User: The target is a thiol-disulfide isomerase or thioredoxin from Lentibacillus.

Target sequence: MKLRDQMPGLEGATDWLNSKPLSKTNWIGEVPVLVYFWSVSCETCKNAIPKLNQLYNSYDGRLAMIAVHMPRTQGDYERAEVRRSAEAHHISQPILIDNDHQLTSRFKTRYVPAFYLFDQDGRLRHKHSGHGGIRTLERRISKIITEIN

Starting binder: SKILKLINRLLKRAIKRHSKFADFADDVLEQEEEENDELDELFSEIMEPFFERINFLEELREEVRKQ

Co-folded model of the target and the binder:
């Protein structure tokens, strides 16, 4: 994905946790959306999740957030393992289980963790890979929310 | 176990190198008064090999643990 591209559709999920199935039309015109990709087998993803939880909670509905689970190893395909790991790491955001790699393919995600920040018009404003680099993500979120007001 | 210890050492090194570059990239981007799409995309491209290595090593560790 290139910066300023439109947010891909969320169709084709294997399952959803913490939410009913969602569509990008739930947020377009309203709030920015952070989509992040993670895997149960990804230790560096899990190291980033506490900060993502803090961001989700601190914005209290002014930032939508979706955790897309992208399997990498055979064990990652187990829905029960995704649920257990999400609970252990306190993920309360909507979780999209992407066992068929439908979202992975549309976002062109190759490696986890991966972060995609879309503004309220669904335009990509920042993409980031890895557990580091969160300061720029936070700054961009704050700027987008200021722009809406 | 000897193989697992090697994998974990390589992972620690790869994660450390990525973290250093990510901090540098954040420092540079924070000094920009406006969003710099070209620079942001360049840093993303430069960081991709670090994630390829980290992801590969994590997957290899899972395979070794199964055996």
């Amino acid at each position: 994905m290139k910066l300023r591209d439109q947010m891909p559709g969320l169709e084709g999920a294997t399952d959803w946790l913490n939410s009913k199935p969602l569509s990008k039309t739930n947020w377009i015109g309203e709030v920015p959306v952070l989509v992040y990709f993670w895997s149960v087998s990804c230790e560096t993803c899990k190291n980033a999740i506490p900060k993502l939880n803090q961001l989700y909670n601190s914005y209290d509905g002014r930032l939508a957030m979706i955790a897309v689970h992208m399997p990498r190893t055979q064990g990652d395909y187990e829905r029960a393992e995704v649920r257990r790991s999400a609970e252990a790491h306190h993920i309360s955001q909507p979780i999209l289980i992407d066992n068929d790699h439908q979202l992975t393919s549309r976002f062109k995600t190759r490696y986890v963790p991966a972060f995609y920040l879309f503004d309220q018009d669904g335009r990509l404003r920042h993409k980031h890979s890895g557990h580091g680099g969160i300061r720029t993500l936070e700054r961009r979120i704050s700027k987008i929310i200021t722009e809406i007001n | 176990s000897k193989i697992l210890k090697l994998i974990n050492r390589l992972l620690k090194r790869a994660i450390k190198r990525h973290s250093k570059f990510a901090d540098f990239a954040d420092d540079v981007l924070e000094q920009e008064e406006e969003e710099n799409d070209e620079l942001d995309e360049l840093f993303s491209e430069i960081m991709e090999p670090f994630f390829e290595r980290i992801n590969f090593l994590e997957e290899l560790r899972e395979e070794v643990r199964k055996q």

All structures and binding outcomes here are computed predictions, untested by experiment.

The first mutant has the binder swaps H18Y and E62V. H18, in helix 1, rests against target G130, and E62, in helix 2, against target T73. Is it a weaker or stronger partner?

Reply: Stronger, the predictions say, so it becomes the incumbent. Y18 lies along the target's S129 to G132 stretch and hydrogen-bonds to its backbone, while V62 keeps the T73 contact. Glycines leave backbone accessible to a large polar ring, so tyrosine is the likelier contributor, though neither swap is tested alone.

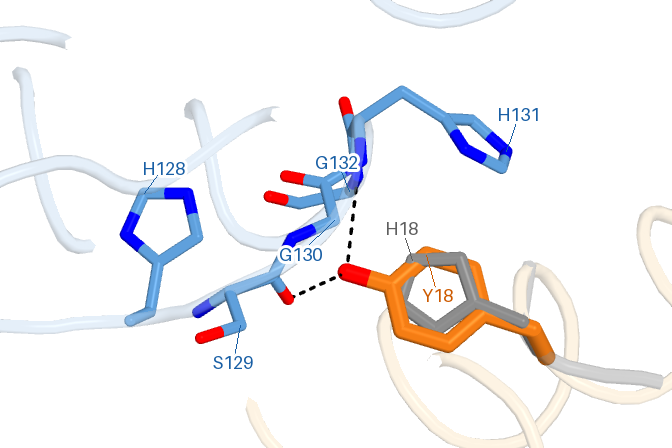
H18Y beside target H128 to G132, with the old side chain gray, the new one orange and target residues blue. Throughout, dashed lines are the polar contacts of just the one model drawn; some don't hold up in repeat predictions, and the text doesn't count them.

User: S19, in helix 1, hydrogen-bonds to target H131. Does S19D weaken or strengthen the grip?

Reply: It greatly weakens the predicted grip. No reliable bound arrangement emerges, so there are no new contacts to interpret. Perhaps this spot suits a small neutral hydroxyl better than a charge.

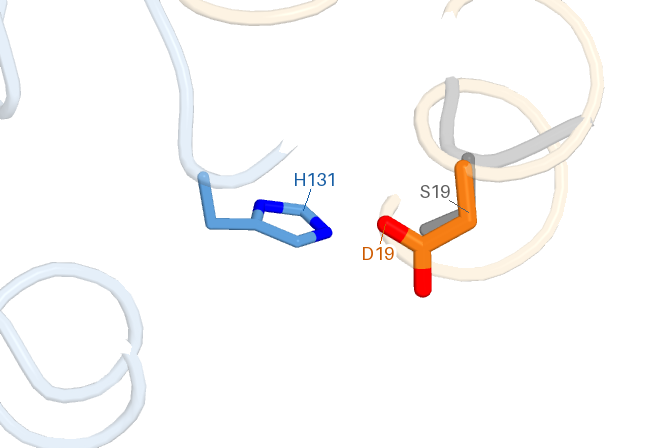
S19D near target H131, with the mutant laid onto the earlier pose.

User: In helix 2, E41 touches target L3, while E58 contacts target C42, hydrogen-bonds to the backbone of E43 and T44, and pairs with R72. How do E41F and E58T affect the bound state?

Reply: Its computed stability is about the same, so the incumbent stays. F41 spreads over target K2, L3 and L124 to K127, whereas T58 has no lasting contact. The new packing may offset the lost polar bonds.

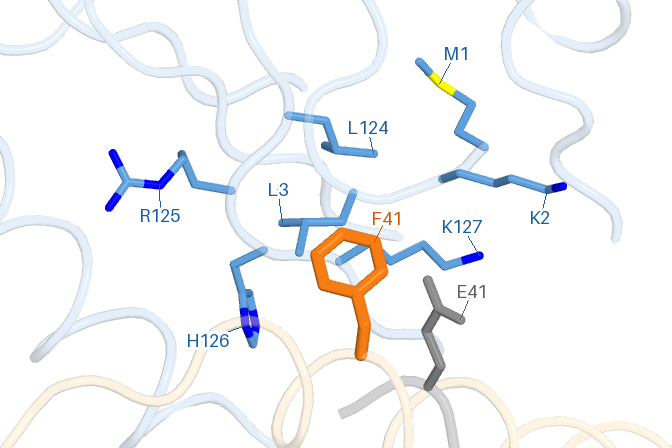
E41F among target M1 to L3 and L124 to K127.

User: E35, in the binder's loop, forms salt bridges with target R4 and R125 and leans on R140. Is E35Y better, worse or the same as the incumbent?

Reply: Worse, by prediction. Y35 hydrogen-bonds to target H126 and still meets R140, but the salt bridges go, as does the one from binder D37 to target R4. This basic patch seems to prefer an acid.

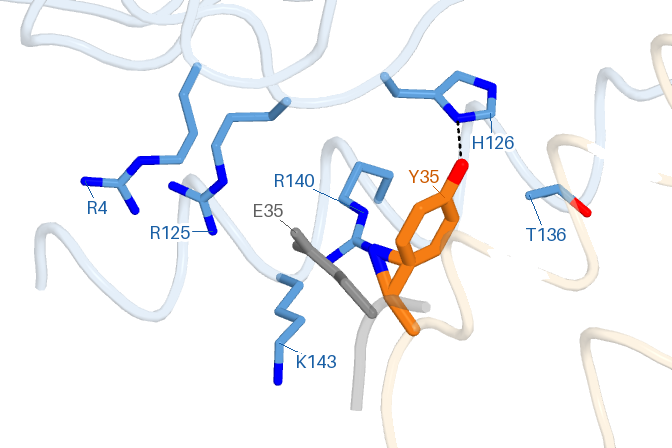
E35Y with target R4, R125, H126, T136, R140 and K143.

User: In helix 2, E48 pairs with target R110 and touches Y111, and E58 holds target C42 to T44 and R72. Do E48R and E58A make a weaker or stronger partner?

Reply: A far weaker one, as modelled. Neither new residue keeps a steady contact, and binder N55 loses its bond to the target's V112 backbone. R110 probably repels the arginine, and alanine cannot replace glutamate's bonds, but their shares of the loss are unclear.

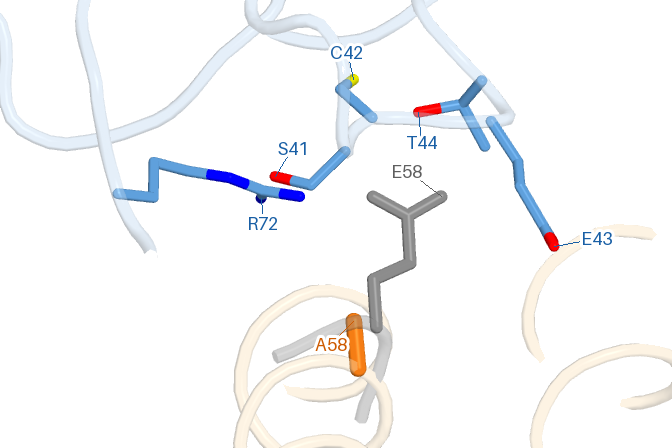
E58A beside target S41 to T44 and R72.

User: E34, in the binder's loop, only grazes target K143. What does E34K do to the grip?

Reply: The predicted grip is essentially unchanged, and the swap is not kept. K34 also just brushes K143, probably too loosely for charge to matter.

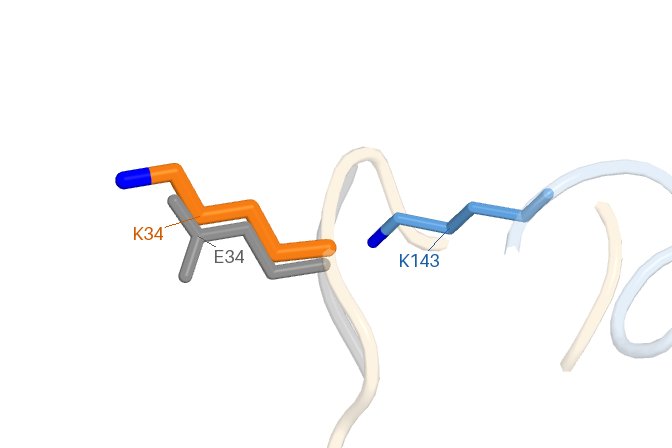
E34K near target K143.

User: D26, in helix 1, contacts target G133, pairs with R135 and hydrogen-bonds to T136. E52, in helix 2, touches and hydrogen-bonds to target Y111. How does the bound state respond to D26N with E52L?

Reply: It is strongly destabilised in the predictions. N26 keeps the T136 bond and adds one to the target's G132 backbone, but loses the salt bridge. L52 touches Y111 without hydrogen bonding. Binder Y18 and S19 also lose bonds to target S129 and H131, so the missing charge may unsettle helix 1, though either swap could be responsible.

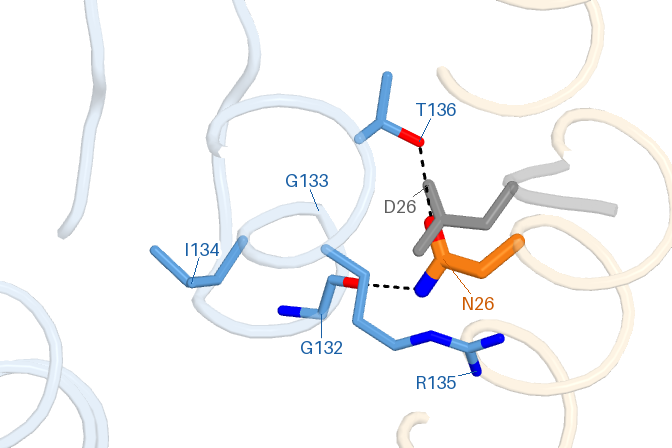
D26N beside target G132 to T136.

User: S19 bonds to target H131, and D40, in helix 2, pairs with target R140. Is S19D with D40E better, worse or the same?

Reply: Predicted binding is far worse, with no dependable placement on the target. S19D does this alone, so the result says little about D40E.

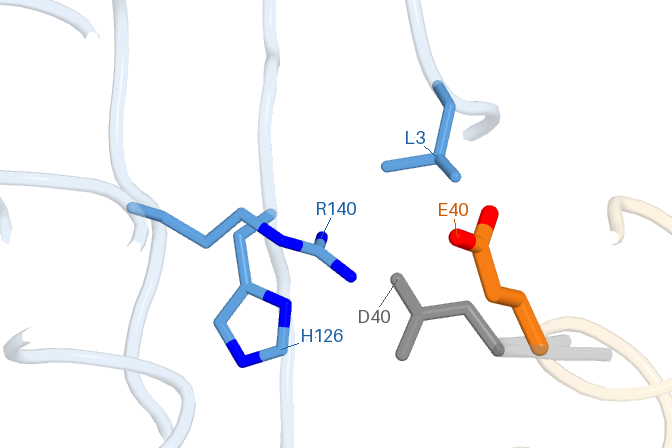
D40E near target L3, H126 and R140, with the mutant laid onto the earlier pose.

User: D26 engages target G133, R135 and T136, while I54, in helix 2, skims target T44. Is the D26Y and I54A mutant a weaker or stronger partner?

Reply: Much weaker, according to the predictions. Y26 lies against target H128, G132 and G133, giving up the bonds to R135 and T136, and A54 makes no stable contact. Binder Y18 loses contacts with target S129 and G130. The bulky ring may disturb its neighbours, although I54A could contribute.

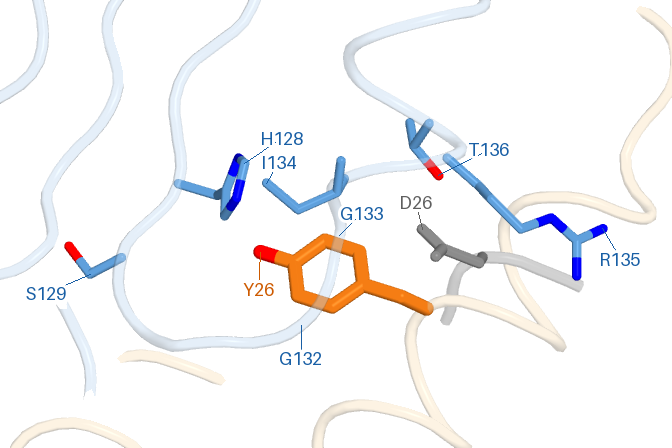
D26Y with target H128, S129 and G132 to T136.

User: D40 has its salt bridge to target R140. Does D40E alone weaken or strengthen the grip?

Reply: It strengthens the computed grip, and this mutant becomes the incumbent. E40 keeps R140, touches target L3 and hydrogen-bonds to H126, while binder E41 gains a salt bridge to target K127. The extra methylene plausibly gives the same charge a better reach.

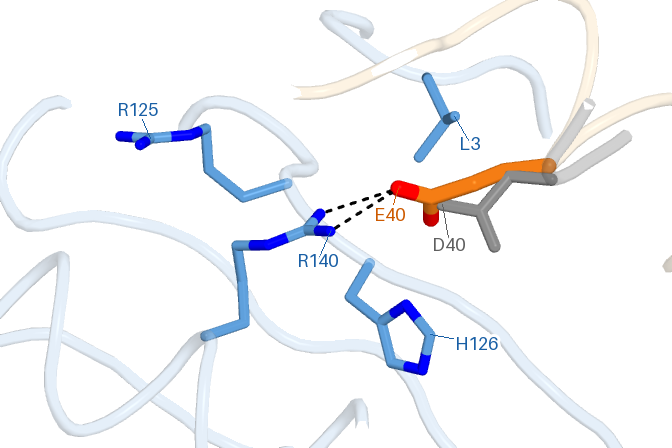
D40E among target L3, R125, H126 and R140.

User: R61, in helix 2, has only a glancing contact with target E43. What is the impact of R61E on the bound state?

Reply: The modelled stability hardly changes, so the incumbent stands. E61 has no persistent contact, which suggests this position contributes little.

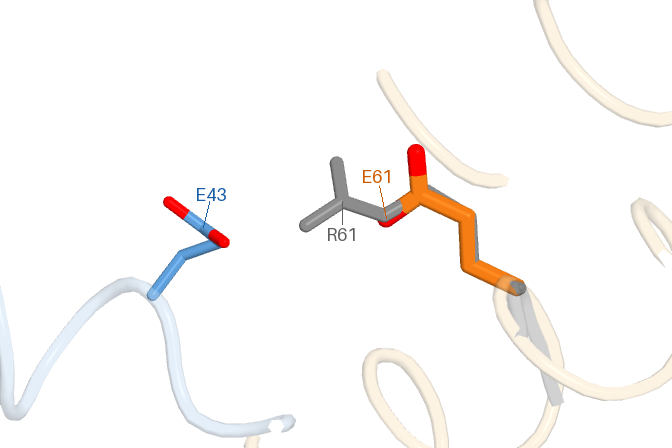
R61E near target E43.

User: E48 contacts target R110 and Y111, and E58 engages target C42 to T44 and R72. How do E48W and E58T compare with the incumbent?

Reply: They are predicted to bind worse. W48 lies against R110 and Y111 but cannot form the salt bridge. T58 makes no lasting contact, and binder N55 loses its bond to target R72. Unlike F41 earlier, W48 reaches no new target residues that might offset the shorter side chain at 58.

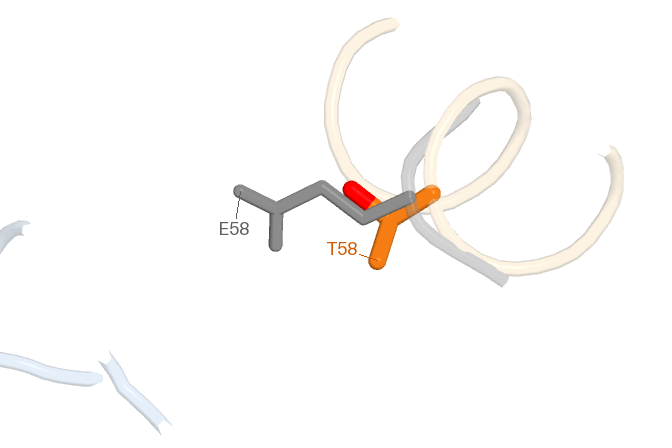
E58T, with the old binder laid onto the new pose and no target residue close enough to draw.

User: In helix 2, F51 sits against target Y111, S129 and G130, and I54 skims target T44. Do F51M and I54V give a weaker or stronger partner?

Reply: A stronger one, by prediction, and it takes over as the incumbent. M51 meets the same residues and V54 still grazes T44, so the contacts do not explain the gain. Flexible methionine may fit more comfortably, but neither swap can be credited alone.

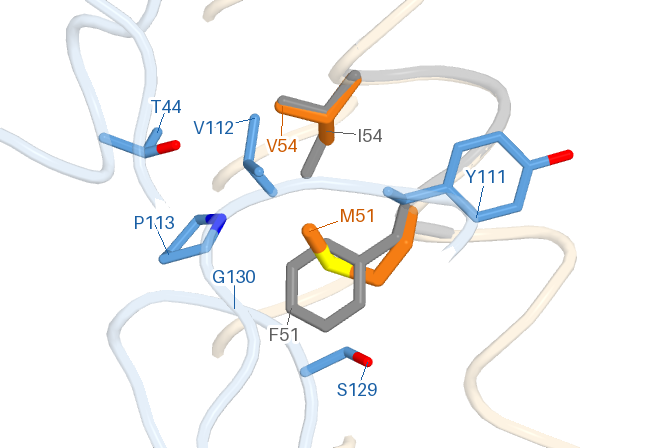
F51M and I54V with target T44, Y111 to P113, S129 and G130.

User: D37, in helix 2, touches target L3 and pairs with R4. What happens to the grip with D37F?

Reply: The predicted grip weakens. F37 keeps L3 but loses the salt bridge, and binder E40 and E41 give up contacts near the target's N-terminus. Charge pairing seems more useful here than a hydrophobic ring.

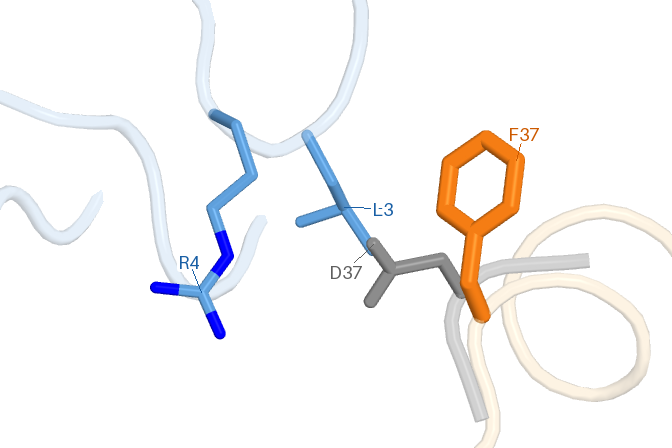
D37F beside target L3 and R4.

User: E58 bonds to the backbone of target E43 and T44 and pairs with R72. How does E58R affect the bound state?

Reply: It is severely destabilised in the predictions, with no trustworthy arrangement found. A long positive side chain probably suits neither R72 nor the backbone amides at the start of that target helix.

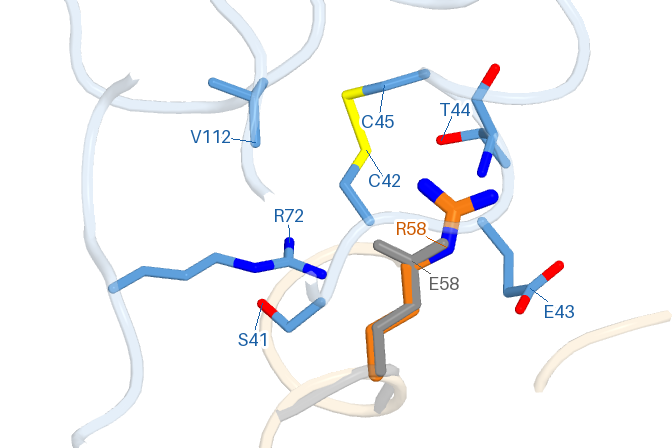
E58R near target S41 to C45, R72 and V112, with the mutant laid onto the earlier pose.

User: D23, in helix 1, brushes target R135, and M51 sits against target Y111, S129 and G130. Is D23R with M51R better, worse or the same?

Reply: Far worse, as computed. R23 still only brushes R135. R51 keeps methionine's contacts and bonds to the S129 backbone, but binder Y18 loses its bonds to target G130 and H131. R51 may crowd the tyrosine, or R135 may repel R23.

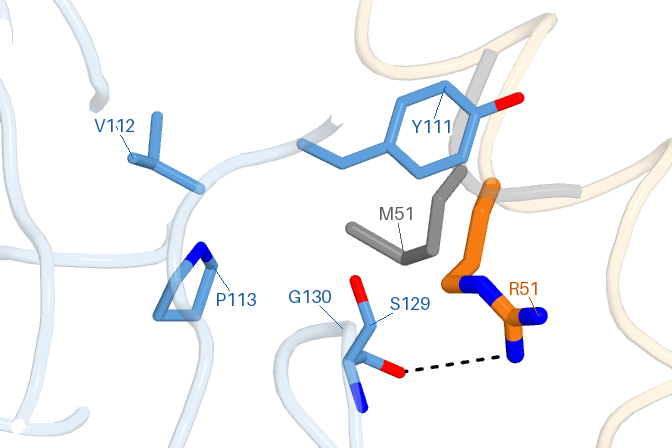
M51R among target Y111 to P113, S129 and G130.

User: Which design is best overall, and what does this target want?

Reply: The best carries H18Y, D40E, F51M, I54V and E62V, and is predicted to bind far better than the start.

Final binder: SKILKLINRLLKRAIKRYSKFADFADDVLEQEEEENDELEELFSEIMEPFMERVNFLEELRVEVRKQ

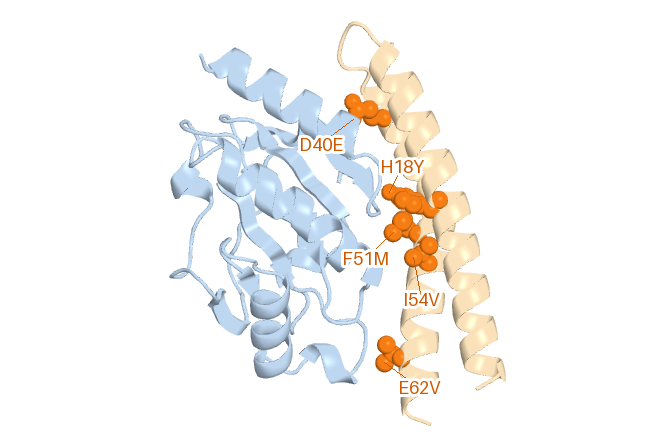
The final complex, with the target pale blue, the binder pale orange and side chains that differ from the start as orange spheres.

The predictions favor binder acids facing the target's basic residues: D26 at R135, E35 and D37 around R4, the longer E40 at R140, and E48 at R110. Binder E58 suits target R72 and the backbone of E43 and T44, and its loss is tolerated only alongside E41F.

Along target S129 to G132, they favor tyrosine at binder position 18, a small serine at 19 and a hydrophobic methionine at 51, which also meets target Y111. Binder positions 34 and 61 tolerate charge reversal.

They disfavor aspartate at 19, arginine at 58 and aromatic rings at 35 or 37. Removing the acid at 26 or 48, or placing arginine at 23 or 51, also looks risky, though the evidence there comes only from paired swaps.